Interviewer: The starting design is a 90-residue minibinder with this sequence: MSEELKKIIKRLEELKEKYSGNEELKEVFEKFIEVVKGGFTSKDGLEIYEELYRKVRNKEGRRAVDLIVMPPENILKQLKRLDKRLEKLQ

Its target is a DUF241 domain-containing protein from Pentapetalae: MASLYHVRSNSFPSGSHPSSIRKEEELSKMKTWEATSTSTSKSIGTGLSLLEDLYICLEDLLNVASTQKVISNHQGEKCMEELLDGSVGILDICGITRNTMPQVKENVQALHSALRRRKGDSSIEKSVAEYNFFTKKMKKNAKQLMTSLKQMESKFGVYPILNQDQDLAAVIRVLREVITMNMSILQSLLSYMAGPASKSKSTKWLMVARLMHKKRVISCEEDSQNFNELQCVEASLSTLLSEGTNVSKVQSVRDRLEALENAIESLENGLERMFRRLVRTRANLLNIMTQ

Structure prediction before any mutation:
């Protein structure tokens, strides 16, 4: 039966090994996710969960004696070095991205606290300005990391697999797919943090115009479905500043800040699990390769 | 403590001093010495490995961190290889 993913025409090394079959199923799920994913907190969370399942299967595969024997062979050392170097780059970007999450939460909490106190329009305007300053820097840094990640992707997997051992080549291909999936998830997360670039002004203006000048529930629901939590807060803050700090608008911003805080916490937890899994996979590979 | 472990610690102390101008490498070697003195229990070594991967951003520092999870019988050989690589970067 043909695989759901396009990178190979055959399944993993044959034989009735249950871990080999399970891993192909997980790779297929990840490929489907990659083809249909969006840069929303829900889609990213699904991808992180699927990736964790794939890591569990990979751990099982790496514990198989025949797999360990294939990896410990001197053939393919260049490909293995490529994998280890690629994983270092992923850990670096993952770590920087993860360290940003507490800063987002701190800024969300500070803004939420200021809105709860309602000390006056100028105090709220100051807190909004501080939040917007933070998110502007965050977006810039996310775009820089996306560029770095894209450069890493373009250099990854270009070293040819020597046609020495089919079993080794199959293992290297799976490890490359795992590394590539880590990069895809990081790209989606960084895109979430950076937000849409080229048309964001017209989208925000259209959303603000709908909120200020038109009272259609369908339009509000559509805009909410198209924006991630960061963009929803940003749009609500623009409305708050232009229309004043009435009770209803302040509460709407507070509700969206709560949703954003929850999304960021979920993403932070998923990134931490991804980091730990990749670190432990590196440890396993290094131990096997030096047997 | 065994003679092999004493040799590993001595070598790590030498590298710590040799590369003391690099604060990340200094910390890696300090933590590595802690793992060796603790007898290479897999739980302690993996926890230190994870901790160092959170702190150390330098590529060569992370190569040094990788040695913590390698089999102990290869440590002296791998430290020699690491030293040669670090010398090329100076």
């Amino acid at each position: 039966m043909a695989s759901l993913y396009h990178v190979r025409s055959n399944s993993f090394p044959s034989g009735s090994h249950p871990s080999s079959i399970r891993k192909e199923e997980e790779l297929s799920k990840m490929k489907t996710w990659e083809a249909t994913s969006t840069s929303t907190s829900k889609s990213i969370g699904t991808g992180l969960s699927l990736l964790e399942d794939l890591y569990i299967c990979l751990e099982d595969l790496l514990n198989v004696a025949s797999t360990q024997k294939v990896i410990s062979n001197h053939q393919g050392e260049k490909c293995m070095e490529e994998l280890l170097d690629g994983s270092v780059g992923i850990l670096d970007i993952c770590g920087i991205t993860r360290n940003t999450m507490p800063q987002v939460k701190e800024n969300v909490q500070a803004l939420h606290s200021a809105l709860r106190r309602r000390k006056g329009d100028s105090s709220i305007e100051k807190s909004v300005a501080e939040y917007n300053f933070f998110t502007k820097k965050m977006k810039k840094n996310a775009k820089q990391l996306m560029t770095s990640l894209k450069q890493m992707e373009s250099k990854f997997g270009v070293y040819p697999i020597l046609n020495q051992d089919q079993d080794l080549a199959a293992v290297i291909r799976v490890l490359r797919e795992v590394i590539t999936m880590n990069m895809s998830i990081l790209q989606s997360l960084l895109s979430y943090m950076a937000g849409p670039a080229s048309k964001s002004k017209s989208t925000k203006w259209l959303m603000v115009a709908r909120l200020m000048h038109k009272k259609r529930v369908i339009s509000c629901e559509e805009d909410s479905q198209n924006f991630n939590e960061l963009q929803c807060v940003e749009a609500s803050l623009s409305t708050l500043l232009s229309e004043g700090t009435n009770v209803s608008k302040v509460q709407s911003v507070r509700d969206r800040l709560e949703a954003l805080e929850n999304a960021i916490e979920s993403l932070e937890n998923g990134l931490e699990r991804m980091f730990r899994r990749l670190v432990r996979t590196r440890a396993n590979l290094l131990n096997i390769m030096t047997q | 403590m065994s003679e092999e472990l004493k040799k590993i610690i001595k070598r790590l102390e030498e590298l710590k001093e040799k590369y003391s101008g690099n604060e990340e490498l200094k910390e890696v070697f300090e933590k590595f010495i802690e793992v060796v003195k603790g007898g290479f229990t897999s739980k302690d070594g993996l926890e230190i490995y994870e901790e160092l991967y959170r702190k150390v951003r330098n590529k060569e520092g992370r190569r040094a961190v990788d040695l913590i999870v390698m089999p102990p019988e290869n440590i002296l050989k791998q430290l020699k290889r690491l030293d040669k690589r670090l010398e090329k970067l100076q």

How does the binder sit?

Designer: Its third and fourth helices lie against the target helix running from Glu272 to Thr290. Binder Tyr49 and Val69 cover a nonpolar strip formed by Val279, Ala283 and Leu286, with salt bridges around it. All structures and outcomes here are computed, not measured.

Interviewer: The first template is that starting design. Binder Glu50 pairs with target Arg276 and Arg280, and Met70 rests on Leu286 and Thr290. Do E50L and M70E weaken predicted binding?

Designer: Yes, greatly, and no reliable pose emerges. Leucine cannot form salt bridges, and glutamate puts a charge beside nonpolar Leu286. Either could be responsible.

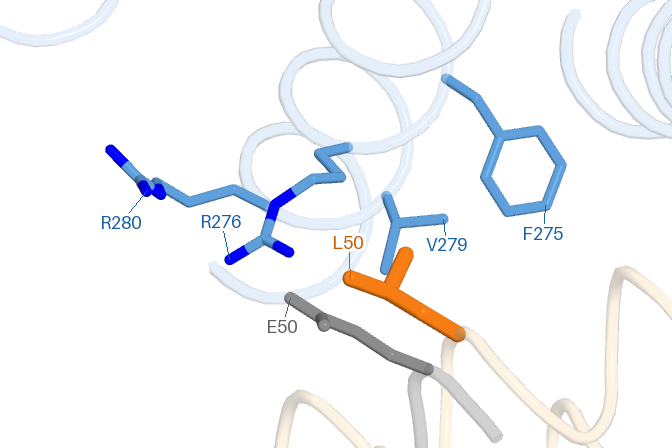
E50L near target Phe275, Arg276, Val279 and Arg280, with the old side chain gray, the new one orange and target residues blue. Dashes in these pictures mark polar contacts in a single prediction; the description keeps to bonds found in a majority of the models.

Interviewer: The next variant combines E50D, at the same arginine pair, with N74D, where binder Asn74 hydrogen-bonds to the backbone of target Thr290. What happens?

Designer: Predicted binding is impaired, and the placement is uncertain. Asp50 keeps the charge but may lack the reach, while Asp74 cannot donate a side-chain hydrogen bond. Their effects can't be separated.

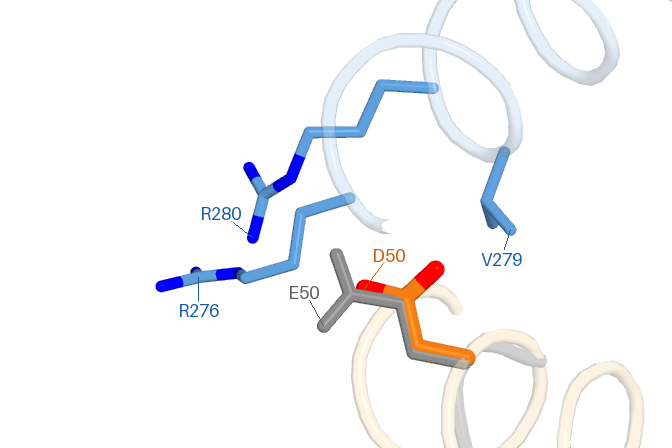
E50D, laid onto the earlier pose, with target Arg276, Val279 and Arg280.

Interviewer: Binder Lys59 grazes target Asp85, and Arg62 brushes Val88, Leu91 and Asp92. True or false: K59R with R62Y would outperform the template.

Designer: False, it is predicted to fall far short, with no dependable pose. Losing a positive charge near Asp92 might matter, but such light contacts don't explain so large a drop.

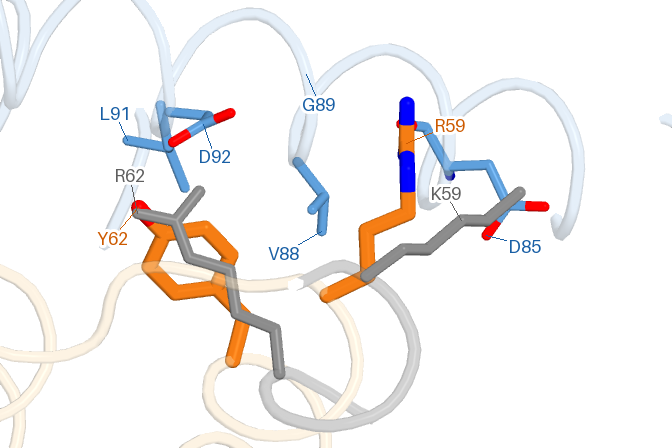
R62Y and K59R near target Asp85, Val88, Gly89, Leu91 and Asp92.

Interviewer: Binder Val69, in the fourth helix, sits against target Ala283 and Leu286. After V69I, does the binder attach better?

Designer: No, less well in the model, which finds no convincing arrangement. Isoleucine adds just one carbon, so I infer a snug site.

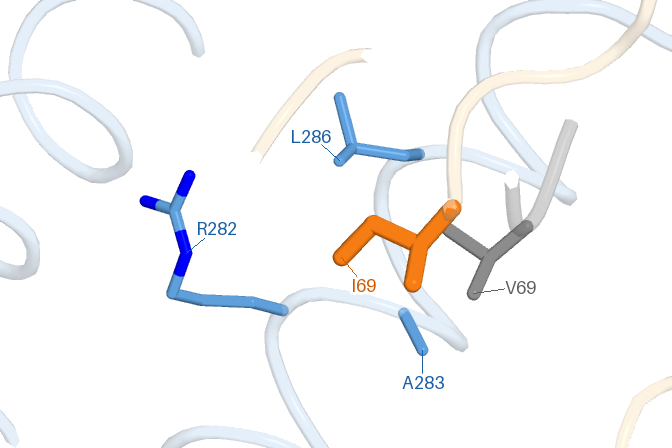
V69I with target Arg282, Ala283 and Leu286.

Interviewer: At those same contacts, with Arg62 near target Asp92 and Val69 on the strip, do R62K and V69G give a weaker binder?

Designer: Yes, it is predicted to be weaker, again without a trustworthy pose. Glycine removes the nonpolar contact and may loosen the helix, though the shorter lysine could contribute too.

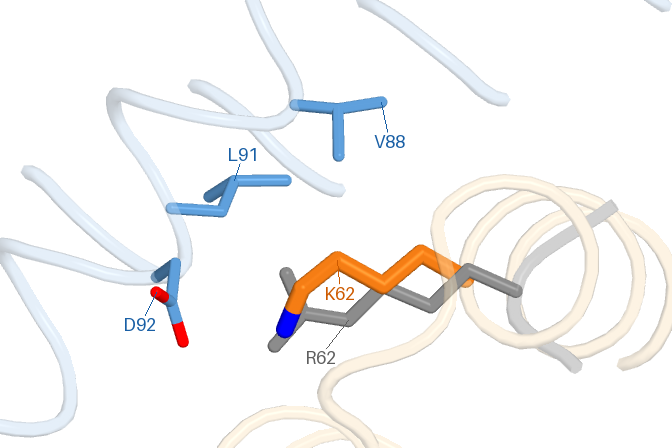
R62K with target Val88, Leu91 and Asp92.

Interviewer: Binder Lys43, in the third helix, has no lasting target contact. Explain what K43E does.

Designer: It enhances predicted binding and becomes the template. Glu43 forms salt bridges with target Arg276 and Arg280, the pose shifts, and binder Pro71 gains contact with Gln291. The reversal probably turns repulsion from those arginines into attraction.

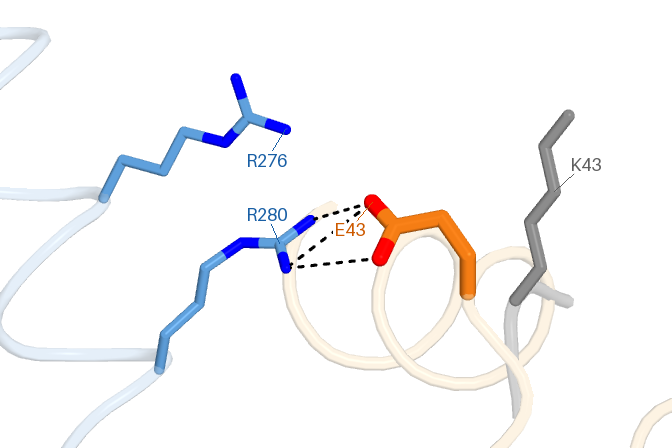
K43E with target Arg276 and Arg280.

Interviewer: Binder Tyr49 lies over target Val279 and Ala283. True or false: Y49H would beat this template.

Designer: False, the prediction is much worse and the pose unresolved. Histidine's smaller, more polar ring likely covers the nonpolar strip poorly.

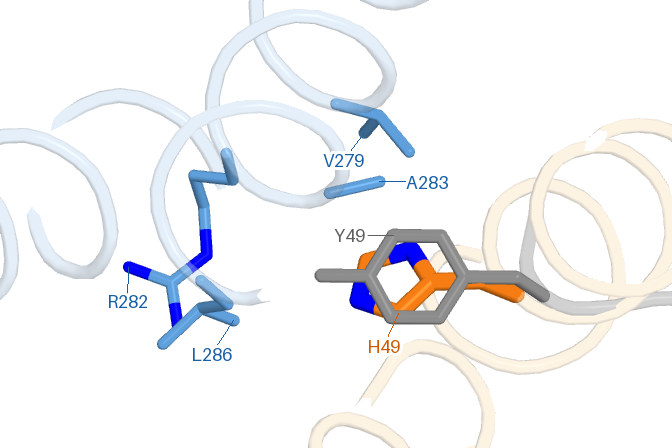
Y49H, laid onto the earlier pose, with target Val279, Arg282, Ala283 and Leu286.

Interviewer: Binder Leu46 touches target Arg280. Tyr53 contacts Leu91, Val279 and Arg282, hydrogen-bonding to the last. With L46Y and Y53I, does the binder attach better?

Designer: Yes, it is predicted to attach better, and both substitutions enter the template. Tyr46 nestles among target Met1, Leu4, Arg280, Ala283 and Asn284, with hydrogen bonds to Asn284 and the Ala2 backbone. Binder Phe40 now meets Tyr5, and Ser42 hydrogen-bonds to Ser3 and the Leu4 backbone.

Meanwhile, Ile53 only skims the target, and the Glu43–Arg276 and Glu50–Arg280 salt bridges disappear. Engaging the target's N-terminal loop plausibly outweighs those losses, although neither substitution is tested alone.

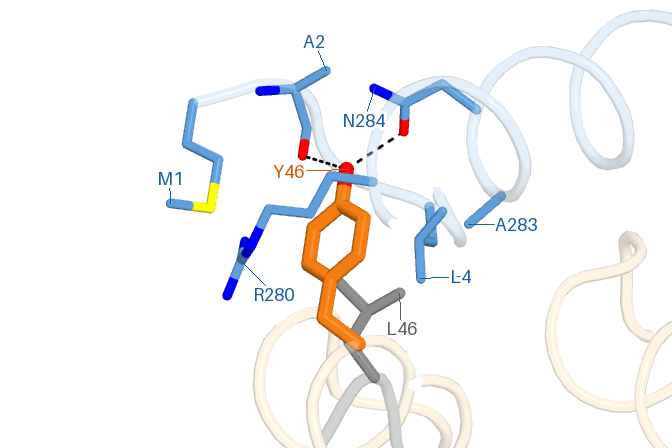
L46Y with target Met1, Ala2, Leu4, Arg280, Ala283 and Asn284.

Interviewer: Binder Lys7, in the first helix, makes no regular target contact. Val69 now touches Leu4, Ala283 and Leu286, with a backbone hydrogen bond to Asn287. Do K7E and V69I weaken binding?

Designer: Yes, sharply, according to the prediction. Glu7 stays off the interface, while Ile69 lies on Val279 and Ala283 in a shifted pose. Binder Phe40 and Ser42 lose their hold on the N-terminal loop. I suspect the isoleucine, given its earlier result.

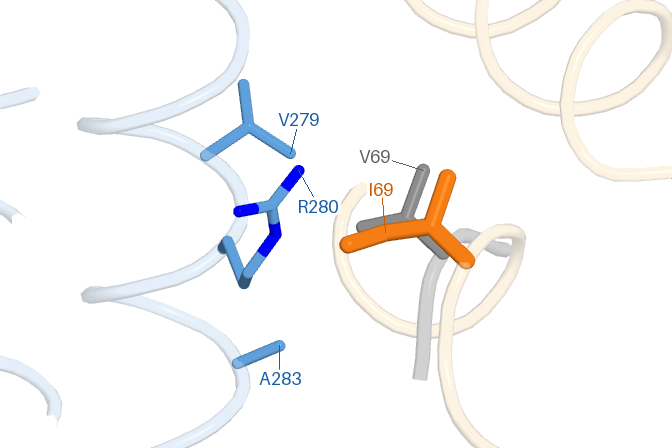
V69I, with the old binder laid onto the new pose, near target Val279, Arg280 and Ala283.

Interviewer: Phe40, in a binder loop, leans on target Tyr5. What does F40K do?

Designer: It impairs predicted binding. Lys40 hardly reaches Ser3 and Leu4. Binder Val36 picks up Tyr5, but Ser42 loses its hydrogen bonds to Ser3 and Leu4, and Tyr46 its bond to Ala2. The aromatic contact may help position the target's loop.

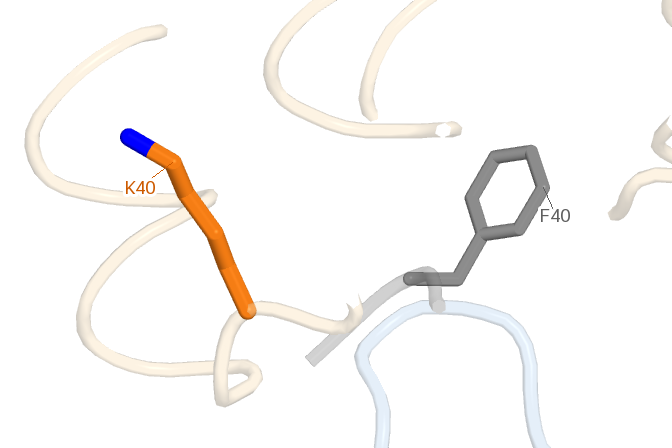
F40K, with the old binder laid onto the new pose and no target residue close enough to draw.

Interviewer: Binder Arg62 now touches target Val88 and pairs with Asp92. Pro71 sits against Asn287, Thr290 and Gln291. True or false: R62N with P71R would outperform the template.

Designer: False, it is expected to underperform, in a different pose. Asn62 keeps Val88 but loses the salt bridge, and Arg71 finds no stable partner. Either loss could account for it.

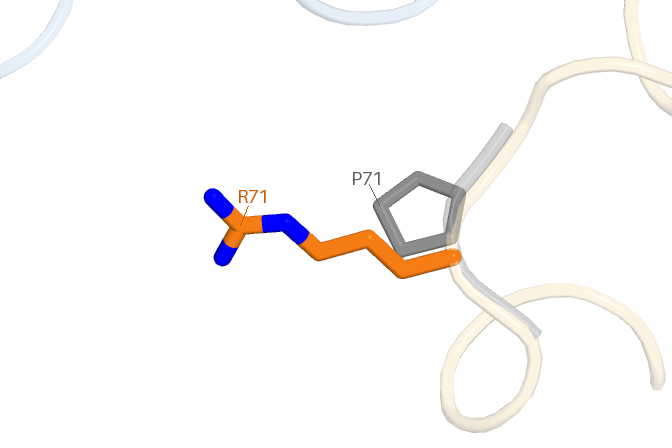
P71R, with the old binder laid onto the new pose and no target residue close enough to draw.

Interviewer: Suppose only that proline on target Asn287, Thr290 and Gln291 changes. Does the binder attach better after P71E?

Designer: No, modelled attachment is poorer. Glu71 keeps only Asn287, touching it and forming a backbone hydrogen bond. The pose shifts, and the Phe40 and Ser42 contacts with the N-terminal loop go. Both charged replacements fare worse, suggesting that proline's compact, rigid ring suits this spot.

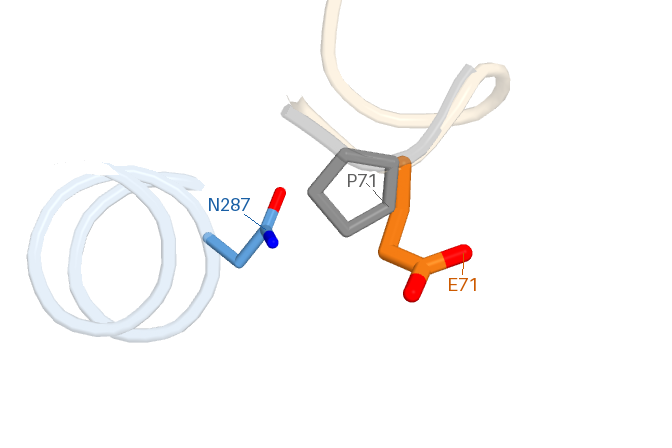
P71E, with the old binder laid onto the new pose, beside target Asn287.

Interviewer: Take V69I alone on this template, where the valine meets target Leu4, Ala283, Leu286 and Asn287. Is the binder weaker?

Designer: Yes, far weaker by prediction. The binder adopts another pose, with Ile69 on Val279 and Ala283. So this substitution is enough to cause a large drop without K7E, probably because it fits the valine's site poorly.

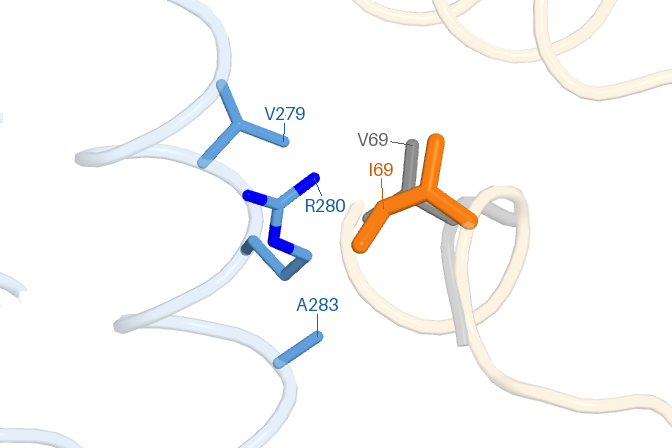
V69I, with the old binder laid onto the new pose, near target Val279, Arg280 and Ala283.

Interviewer: Binder Gln78, in the fifth helix, has no consistent target contact. Explain what Q78L does.

Designer: It severely impairs predicted binding. Leu78 reaches target Thr290 and binder Met70 meets Leu286, but the pose shifts, and Phe40 and Ser42 lose their N-terminal loop contacts. The new nonpolar contact may favor a poorer arrangement.

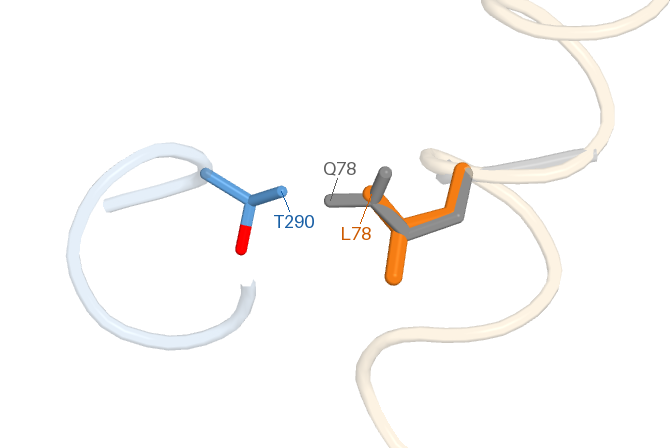
Q78L, with the old binder laid onto the new pose, beside target Thr290.

Interviewer: Which design comes out best overall?

Designer: The one carrying K43E, L46Y and Y53I. It is predicted to bind far better than the start, with a confidently modelled interface: MSEELKKIIKRLEELKEKYSGNEELKEVFEKFIEVVKGGFTSEDGYEIYEELIRKVRNKEGRRAVDLIVMPPENILKQLKRLDKRLEKLQ

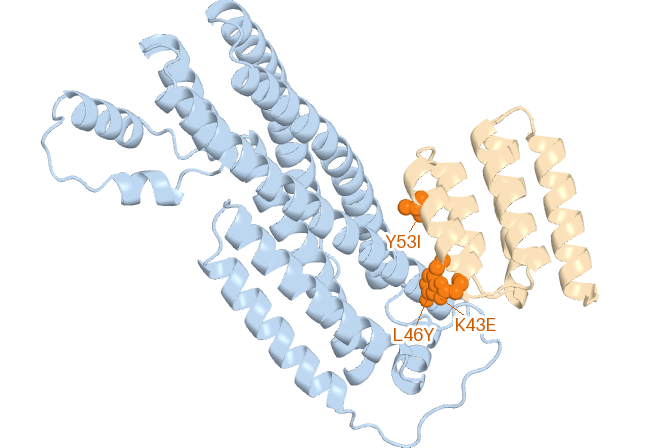
The whole final complex, with the target pale blue, the binder pale orange and side chains that differ from the start as orange spheres.

Interviewer: What does this target want from a binder?

Designer: The predictions favor close nonpolar cover of its Val279, Ala283 and Leu286 strip, with tyrosine at binder position 49 and valine at 69. They also favor holding its N-terminal loop through Tyr46, aromatic Phe40 and hydrogen-bonding Ser42, with Pro71 beside Thr290.

Around that core, the best design matches charges. Binder Glu50 and Asp66 pair with target Arg276 and Arg282, Arg54 with Glu272, and Arg57 and Arg62 with Asp92. Glutamate is preferred to lysine at 43, although its salt bridges are not steady features of the final interface.

The predictions argue against isoleucine at 69, histidine at 49, lysine at 40, a charge at 71 and leucine at 78. A new contact appears to be a poor trade when it costs the hold on the target's N-terminal loop.